Helix by Helix: A Small Binder on a Mussel Peptidase A2 Domain

The surface covered here is a mixed one. Strands and a loop offer an exposed tryptophan and a phenylalanine, charged side chains of both signs sit around them, and a short stretch of helix closes one side. The target is the Peptidase A2 domain-containing protein from Mytilus, and the binder is an 83-residue bundle of helices. Everything below, structures and outcomes alike, is computed by a structure prediction model rather than measured, and may not reflect real binding.

Target sequence: MCRSKQNKFSAQPTKFISATGLNNTKASNLIKIWVANHFGMAMVDSGATISAISADFYYANLQKTVPLEKAYLLATGASGATLRAIGQIHVTIEIGRLSMEQTFQVFENFRHSIILGLDFLDQQKARLNFDDKTLVLQSGITEVPLTNGEK
Starting binder: QKPVNLLEFMTNKEIQEYIEIIDDGDFSEEDKEMNLKRGEKMSLEEVREELRQYLERLKKYGASDNVEENIKMYKIILESKEQ

Structure prediction before any mutation:
């Protein structure tokens, strides 16, 4: 019997977006966020290596005040398809009472408006509290609710 | 002759009339404080321009998840600056 080819190494893609399934109907993984003073809902996604914003959200809300910088990033989406960033932004975000700087890669054809990935989660020392359905930031300084947002 | 795009923008009087009928929501005092902080460095005219843009999106496209929350936020900021 032929052995599975999973023993061959391929370089892991360095960036993932939306590593969970595209139908996120049962997870409570959304938080309230302000991005450069514009309100939105962000998906907290520990399966994503980077944080991302949809081009639709960027052009509708941020284009006047936030420059779109050149980016060369390619990422792998949940289906395995390659996605190309149209640029990146550096912005102040607010979650609960906390204000912080965050870099987002901007993608077209992106189902979620805002994803907070492992770059954010590691930097903010985050924990997911499933008992309370909260995102805990800064080692417990701030907690915000996780919701499923579907309706 | 040029297109007259200014006829498409709400005037300050129209903004005021529209926001008087919009529900402020049940913001906690903490939420109000945070919203005021977000607007503290904006000029009055910058706040009116943001509010105008969200009101135009509401009028053209209807309610959306984020449009109403942003309108309520900028309304609180605007009222604070006009006192």
């Amino acid at each position: 019997m032929c052995r599975s080819k999973q023993n061959k190494f391929s370089a892991q893609p360095t960036k993932f977006i939306s590593a969970t399934g595209l139908n996120n109907t049962k997870a409570s993984n959304l938080i309230k966020i302000w991005v450069a003073n514009h309100f939105g809902m962000a998906m907290v996604d520990s399966g994503a290596t980077i944080s991302a914003i949809s081009a639709d959200f960027y052009y509708a809300n941020l284009q006047k005040t936030v420059p779109l910088e050149k980016a060369y990033l390619l990422a792998t989406g949940a289906s395995g398809a390659t996605l190309r960033a149209i640029g990146q932004i550096h912005v102040t975000i607010e979650i609960g009472r906390l204000s912080m700087e965050q870099t987002f890669q901007v993608f077209e054809n992106f189902r979620h408006s805002i994803i907070l990935g492992l770059d954010f989660l590691d930097q903010q020392k985050a924990r997911l509290n499933f008992d309370d359905k909260t995102l805990v930031l800064q080692s417990g300084i701030t907690e915000v609710p996780l919701t499923n947002g579907e309706k | 002759q040029k297109p007259v795009n200014l006829l498409e923008f709400m005037t300050n009087k129209e903004i005021q009339e529209y926001i008087e009928i919009i529900d402020d929501g049940d913001f906690s005092e903490e939420d109000k404080e945070m919203n005021l902080k977000r607007g503290e460095k904006m000029s009055l005219e910058e706040v009116r321009e943001e509010l105008r843009q969200y009101l135009e999106r509401l009028k053209k496209y209807g309610a959306s998840d984020n449009v109403e929350e942003n309108i309520k936020m900028y309304k609180i900021i605007l009222e604070s600056k006009e006192q």

On the target, Lys32, Ile33 and Trp34 lie on a strand, followed by the loop at Ala36 and Asn37 and then His38, Phe39 and Gly40. Nearby are Glu94, Gly96 and Arg97, with Phe57, Ala60 and Asn61 on helices. The binder meets them with its third, fourth and fifth helices. In the starting design, Arg38 on the third helix pairs with the target's Glu94, Tyr54 on the fourth meets His38, and the fifth brings Asn70, Met73 and Tyr74 to Phe39, Trp34 and Asn37. This design is the first incumbent, the best so far, and each variant is compared with the incumbent of its moment.

What happens with leucine in place of Arg38 and phenylalanine in place of Tyr74? Predicted affinity is much lower, and the incumbent stays. Arg38 packs on the target's Trp34 and Glu94 and forms a salt bridge with Glu94, while Tyr74 hydrogen-bonds to the backbone of Asn37. The model finds no placement it trusts for the variant. Probably the loss of charge and of a hydroxyl both matter, though the two are not separated.

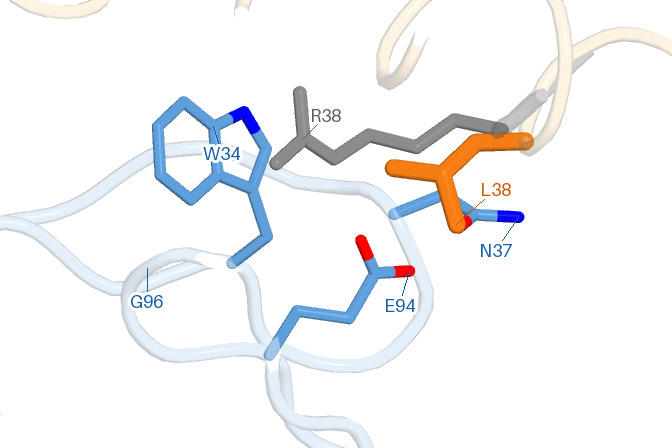
Leucine (orange) in place of the binder's Arg38 (gray), laid onto the earlier design's pose, with the target's Trp34, Asn37, Glu94 and Gly96 in blue. Only one of the repeated predictions is pictured each time, with dashes for its possible hydrogen bonds; the text goes by what most predictions agree on, which may be fewer bonds.

Can the binder take tyrosine in place of Met34 and methionine in place of Asn66? By the model, this variant is much less likely to bind, so neither edit is kept. Met34, on the third helix, packs on the target's Arg97; Asn66, on the fifth, has only slight contact near Phe39 and Phe57. The new pose is too uncertain to read, and the contacts do not say which edit does the harm.

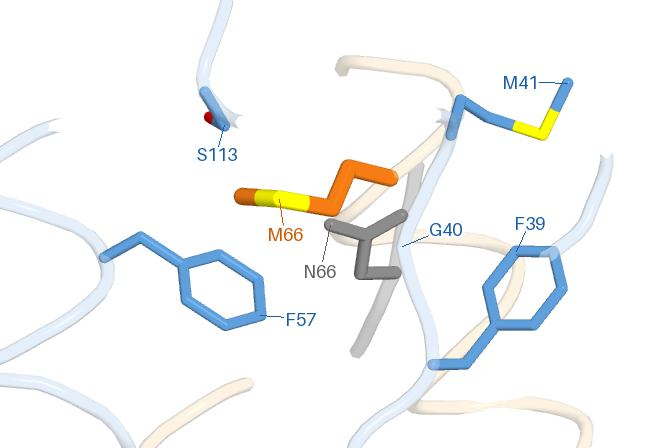
Methionine in place of the binder's Asn66, with the target's Phe39, Gly40, Met41, Phe57 and Ser113.

Would a polar but uncharged side chain serve, with asparagine in place of Arg38 and glutamine in place of Glu49? Predicted affinity again falls a long way, and the incumbent is unchanged. Glu49 has only a faint contact with the target's Lys64, whereas Arg38 holds the salt bridge with Glu94. Asparagine is polar but carries no charge to pair with that glutamate, which may be why the model no longer settles on a pose.

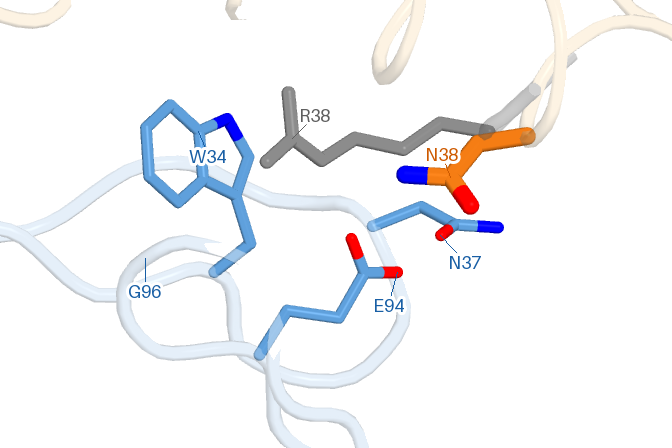
Asparagine in place of the binder's Arg38, laid onto the earlier design's pose, with the target's Trp34, Asn37, Glu94 and Gly96.

What of four edits together: asparagine in place of Glu30, leucine in place of Arg38, aspartate in place of Glu49 and valine in place of Arg57? The variant is far less likely to bind, by the model, and all four are dropped. Glu30 forms a salt bridge with the target's Arg97, and Arg57 hydrogen-bonds to Asn61 and to the backbone of Ala60. Valine can do neither job of Arg57, and three of the four edits remove a charge, a likely but unisolated cause of the lost pose.

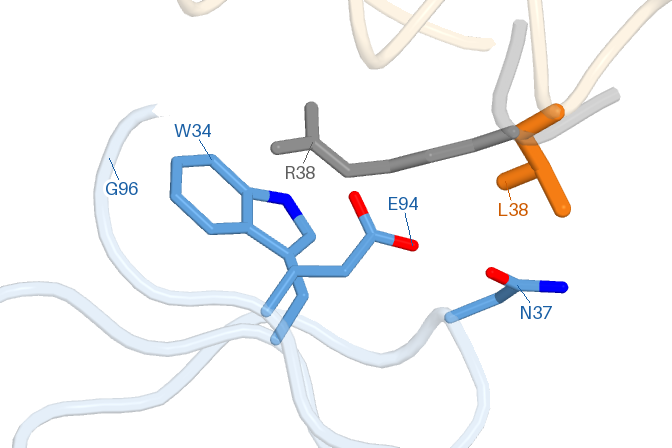
Leucine in place of the binder's Arg38, laid onto the earlier design's pose, with the target's Trp34, Asn37, Glu94 and Gly96.

How does the design respond to phenylalanine in place of Lys37 and glutamate in place of Asp65? Predicted affinity is higher, and both edits carry forward into a new incumbent. Lys37 has no lasting contact with the target; Phe37 packs on Arg97. A lysine near an arginine offers like charge, so an aromatic ring plausibly suits the spot better. The pose also shifts: Met34 now packs on Phe39 and Asp31 on Lys32, while Tyr54 gives up its hydrogen bond to Asn61. Glu65 makes no steady contact.

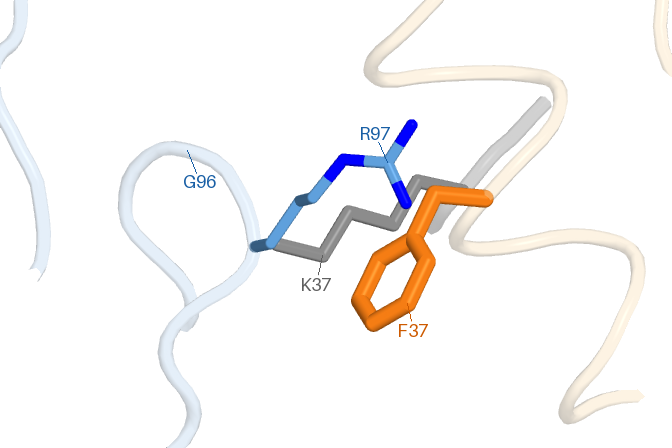
Phenylalanine in place of the binder's Lys37, the old binder laid onto the new pose, with the target's Gly96 and Arg97.

Does the interface tolerate serine in place of Tyr54 and leucine in place of Tyr74? Predicted affinity drops sharply, and the incumbent holds. Tyr54 both packs on the target's His38 and hydrogen-bonds to it, and Tyr74 packs on Trp34 while bonding to the backbone of Asn37. Serine lacks the ring and leucine lacks the hydroxyl, so each edit would be expected to give up half of a double role. No reliable pose remains to confirm it.

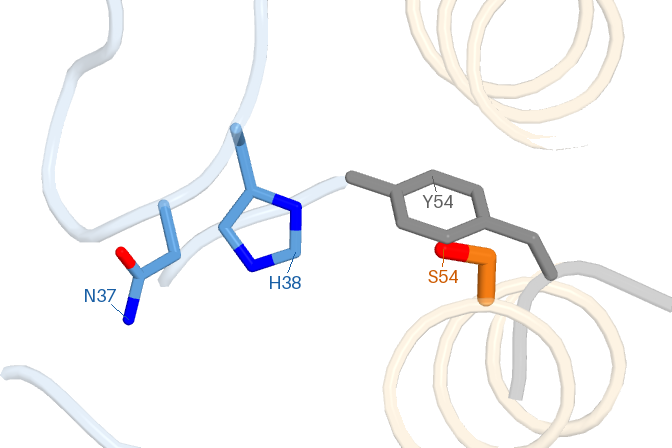
Serine in place of the binder's Tyr54, with the target's Asn37 and His38.

What do leucine in place of Tyr18, glutamate in place of Asp31, methionine in place of Glu50 and phenylalanine in place of Asn66 do together? The variant is more likely to bind, by the model, and all four edits join the incumbent. Residue 18 faces no target residue before or after. Glu31 keeps the packing and salt bridge that Asp31 had with Lys32, and Met50 keeps the packing on Asn37 but not the hydrogen bond. The clearest gain is Phe66, which packs on the target's Phe57 and Asn61 where Asn66 had little contact; added nonpolar surface may help, but no edit is tested alone.

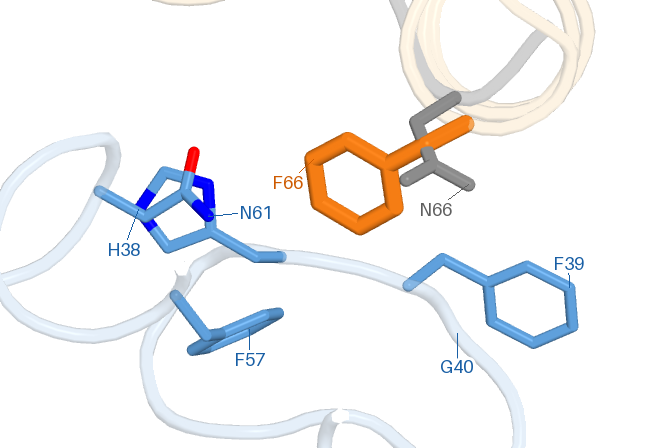
Phenylalanine in place of the binder's Asn66, with the target's His38, Phe39, Gly40, Phe57 and Asn61.

In this newer setting, how do leucine in place of Arg38 and isoleucine in place of Tyr74 fare? Much worse: predicted affinity is far lower, and neither is kept. Arg38 now packs on Trp34, hydrogen-bonds to Asn37 and to the backbone of Ala36, and pairs with Glu94. Tyr74 still joins Trp34 to the backbone of Asn37. Two greasy side chains cannot replace those polar links, a plausible reason that the model loses its confident pose.

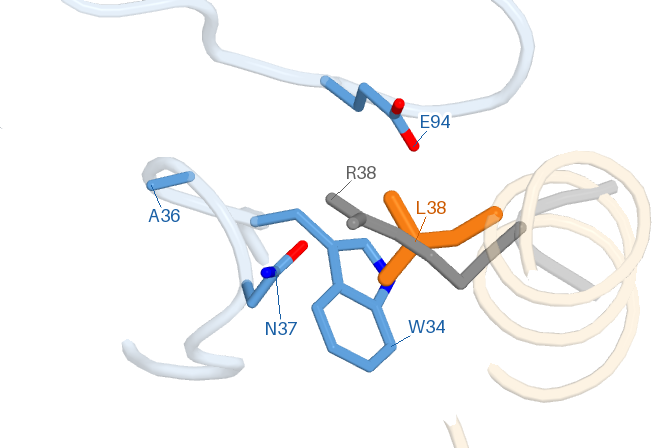
Leucine in place of the binder's Arg38, laid onto the earlier design's pose, with the target's Trp34, Ala36, Asn37 and Glu94.

Is there room for tryptophan in place of Glu30 and lysine in place of Arg57? The prediction barely moves, and the incumbent stays. Glu30 has only a light contact with the target's Pro145 at this point, while Trp30 packs on Gly96, Val144 and Pro145. Lys57 exchanges the hydrogen bond to Asn61 for one to the backbone of Ala60. More contact at residue 30 brings no predicted benefit here, and the contacts do not show why.

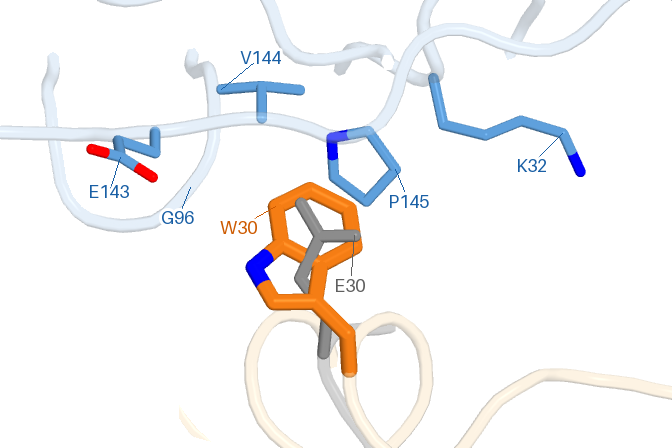
Tryptophan in place of the binder's Glu30, with the target's Lys32, Gly96, Glu143, Val144 and Pro145.

What about lysine in place of Arg48 and phenylalanine in place of Met73? By the model, binding becomes much less likely, and both edits are set aside. Residue 48 has no steady contact in either version, and Phe73 packs on the target's Trp34 and Phe39 just as Met73 does. The listed contacts therefore leave the drop unexplained.

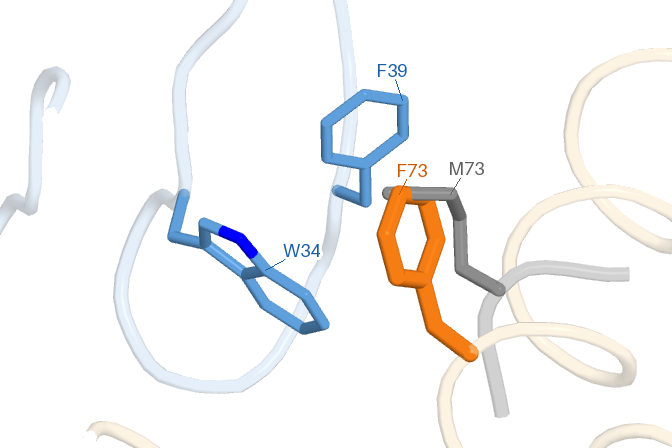
Phenylalanine in place of the binder's Met73, with the target's Trp34 and Phe39.

Can four contact positions change at once, with tyrosine in place of Glu33, asparagine in place of Phe37, isoleucine in place of Arg38 and methionine in place of Glu69? Predicted affinity is far lower, and the incumbent remains. Glu33 loses its packing and salt bridge with Arg97, and Phe37 its packing on that same residue. Ile38 still packs on Trp34 but has none of arginine's polar links, while Met69 gains packing on Phe39. The pose shifts, and Met50, Tyr74 and Ile77 lose packing too. Lost charge pairing is a likely contributor.

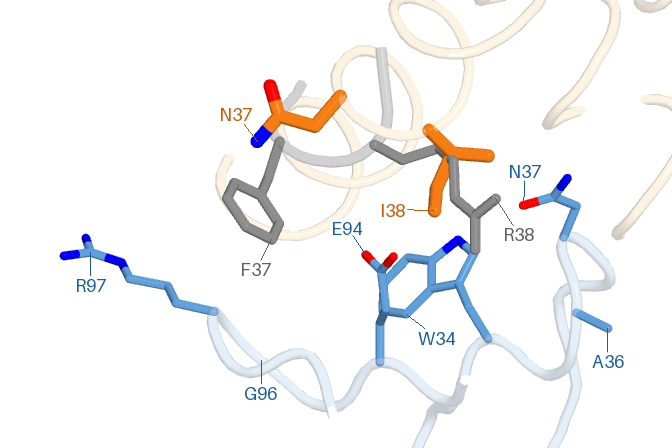
Isoleucine in place of the binder's Arg38 and asparagine in place of Phe37, with the target's Trp34, Ala36, Asn37, Glu94, Gly96 and Arg97.

How do isoleucine in place of Glu31 and lysine in place of Met34 sit beside the target's Lys32? The variant is much less likely to bind, by the model, so the incumbent is kept. Glu31 forms a salt bridge with Lys32, and Met34 packs on Lys32, Phe39 and Gly96. The edits remove a negative charge and add a positive one near a lysine, which may explain why no dependable pose emerges.

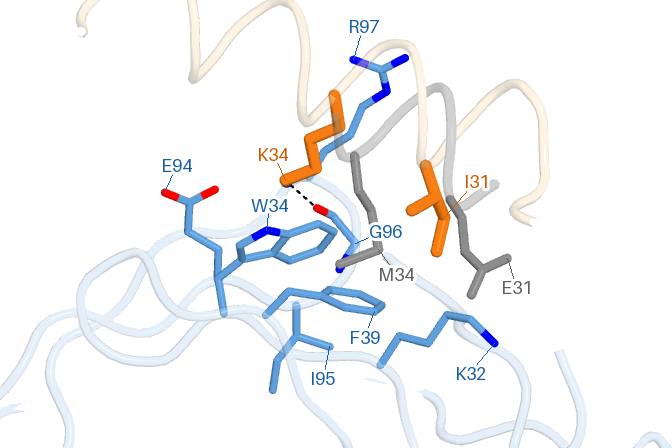
Lysine in place of the binder's Met34 and isoleucine in place of Glu31, with the target's Lys32, Trp34, Phe39, Glu94, Ile95, Gly96 and Arg97.

What follows from aspartate in place of Glu30, leucine in place of Asn70, isoleucine in place of Met73 and asparagine in place of Tyr74? A steep fall in predicted affinity, with nothing carried forward. Asn70 packs on the target's Phe39 and hydrogen-bonds to its backbone, something leucine's side chain cannot do. Met73 and Tyr74 also lie in the contact area, so the loss of a trusted pose cannot be pinned on one edit.

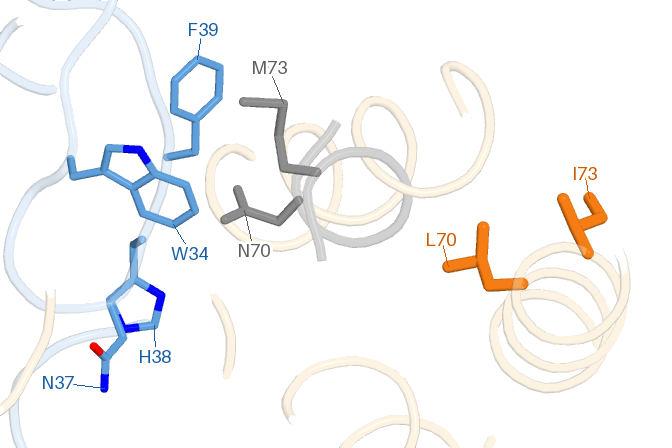
Leucine in place of the binder's Asn70 and isoleucine in place of Met73, laid onto the earlier design's pose, with the target's Trp34, Asn37, His38 and Phe39.

Do edits away from the target matter, such as serine in place of Ile21 and lysine in place of Glu79? Predicted affinity is higher, and both become part of a new incumbent. Neither residue has a steady target contact before or after. The interface gives no reason for the gain; an effect on the binder itself is possible but not shown.

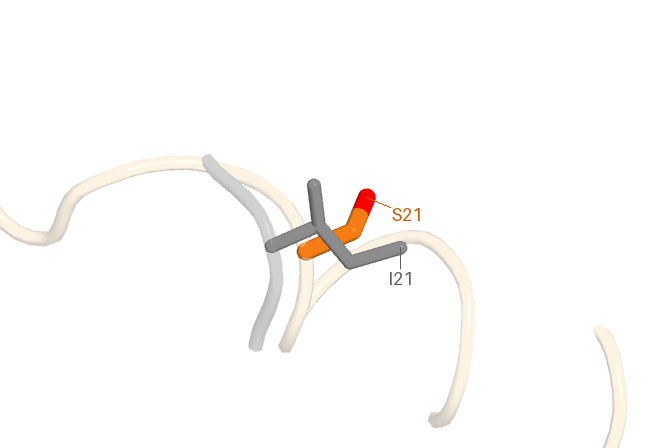
Serine in place of the binder's Ile21, with no target residue close enough to be drawn.

What if the third helix takes isoleucine in place of Glu31, lysine in place of Met34, lysine in place of Phe37 and leucine in place of Arg38? The model rates this variant far less likely to bind, and the incumbent stands. Glu31 pairs with Lys32, Met34 packs on Lys32, Ile33, Phe39 and Gly96, Phe37 packs on Glu94 and Arg97, and Arg38 pairs with Glu94. The edits put new positive charge near Lys32 and Arg97 and take it away beside Glu94, a mismatch that could account for the missing pose.

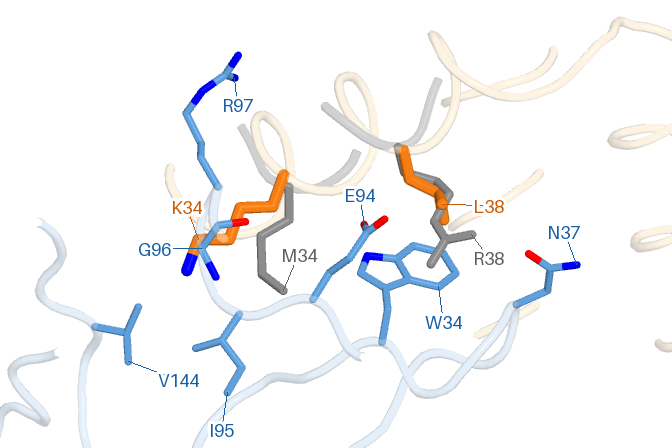
Lysine in place of the binder's Met34 and leucine in place of Arg38, laid onto the earlier design's pose, with the target's Trp34, Asn37, Glu94, Ile95, Gly96, Arg97 and Val144.

How does phenylalanine in place of Met73 behave beside leucine in place of Val67? Predicted affinity is much lower, so neither edit stays. Phe73 keeps the packing on the target's Trp34 and Phe39, residue 67 has no steady contact either way, and Phe66 even gains packing on His38. Nothing in these contacts accounts for the result.

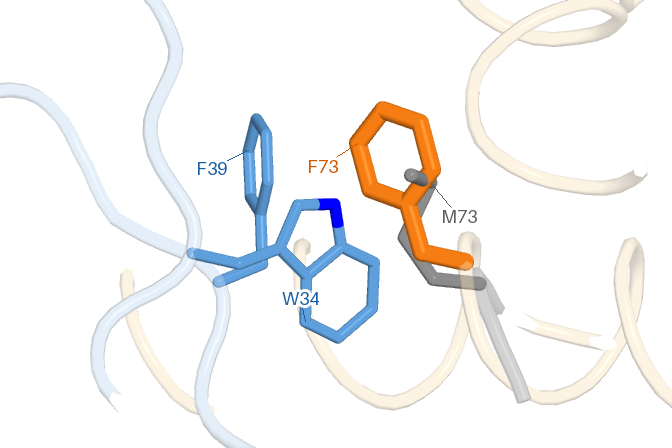
Phenylalanine in place of the binder's Met73, with the target's Trp34 and Phe39.

And with valine in place of Asn35, together with phenylalanine in place of Met73? Binding is again far less likely, by the model, and the incumbent is untouched. Residue 35 only grazes Trp34 in both versions. Phe73 keeps Phe39 but loses Trp34; elsewhere Glu33 loses its salt bridge with Arg97, Met34 its packing on Gly96 and Ile77 its packing on Trp34. Those losses fit the drop, though they do not say which edit causes them.

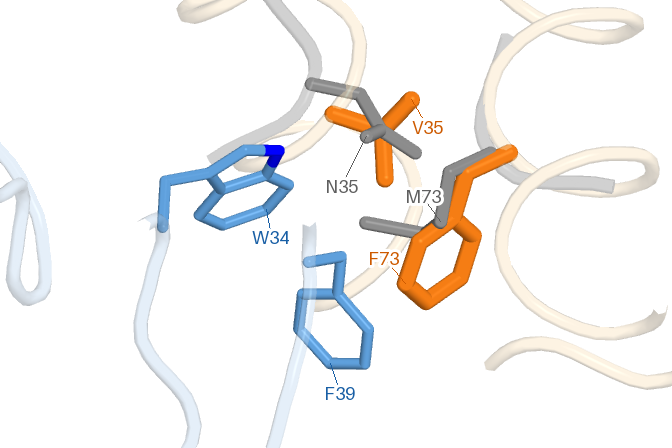
Phenylalanine in place of the binder's Met73 and valine in place of Asn35, with the target's Trp34 and Phe39.

Does the same phenylalanine in place of Met73 do better with leucine in place of Glu82? Predicted affinity is lower, though the drop is smaller than in the variant before, and the incumbent is retained. Phe73 still packs on Trp34 and Phe39, and residue 82 touches nothing on the target. Phe66 gains packing on Phe39 and Gly40, but Met34 loses Gly96, Ile77 loses Trp34, and Lys72 comes close to the target's Lys151. That like charge may count against the variant.

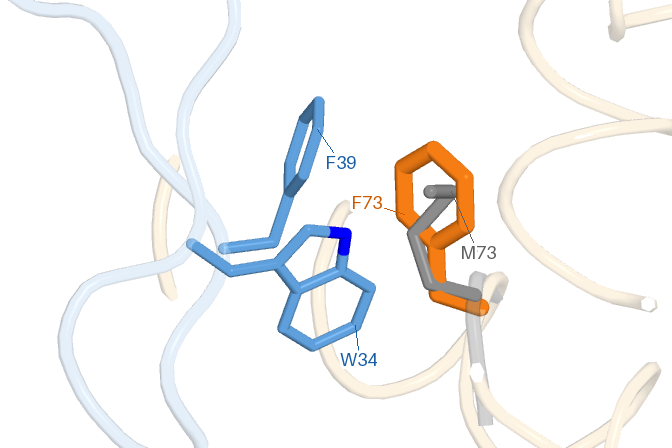
Phenylalanine in place of the binder's Met73, with the target's Trp34 and Phe39.

The best design overall is therefore the incumbent formed with Ser21 and Lys79. It also carries Phe37, Glu65, Leu18, Glu31, Met50 and Phe66, and its predicted affinity is much higher than that of the starting design.

Final binder: QKPVNLLEFMTNKEIQELIESIDDGDFSEEEKEMNLFRGEKMSLEEVREMLRQYLERLKKYGASEFVEENIKMYKIILKSKEQ

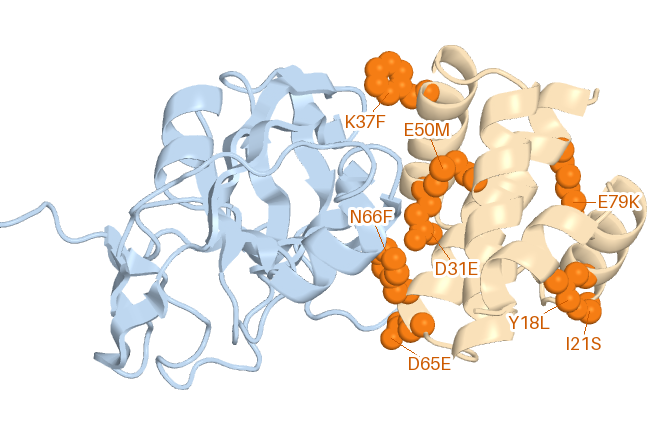
The whole final complex, with the target in pale blue, the binder in pale orange and the side chains that differ from the start as orange spheres.

What this target wants, as far as the predictions go, is charge matched to charge around a nonpolar center. On the third helix, they favor arginine at 38, facing Glu94 and Asn37: leucine, isoleucine and asparagine all accompany large drops, though always alongside other edits. Acidic residues at 31 and 33 suit Lys32 and Arg97, and an aromatic at 37 suits Arg97 better than lysine or asparagine appears to. Methionine at 34 is the safer choice over lysine or tyrosine. Residue 30 is less clear, since tryptophan there changes little.

On the fourth helix, the predictions favor keeping Tyr54 for His38, while residue 57 seems to accept lysine as well as arginine. On the fifth, they favor tyrosine at 74, for both its ring and its hydroxyl, asparagine at 70 for the backbone of Phe39, and phenylalanine at 66 against Phe57 and Asn61. Methionine at 73 is best left alone: phenylalanine never helps in its four pairings, even where it keeps the same contacts.

The things to avoid are greasy replacements for side chains that make polar links, and positive charge beside Lys32 or Arg97. Most edits were tried in company, so these are leanings rather than rules, and the gain from residues 21 and 79 is a reminder that interface contacts do not explain everything.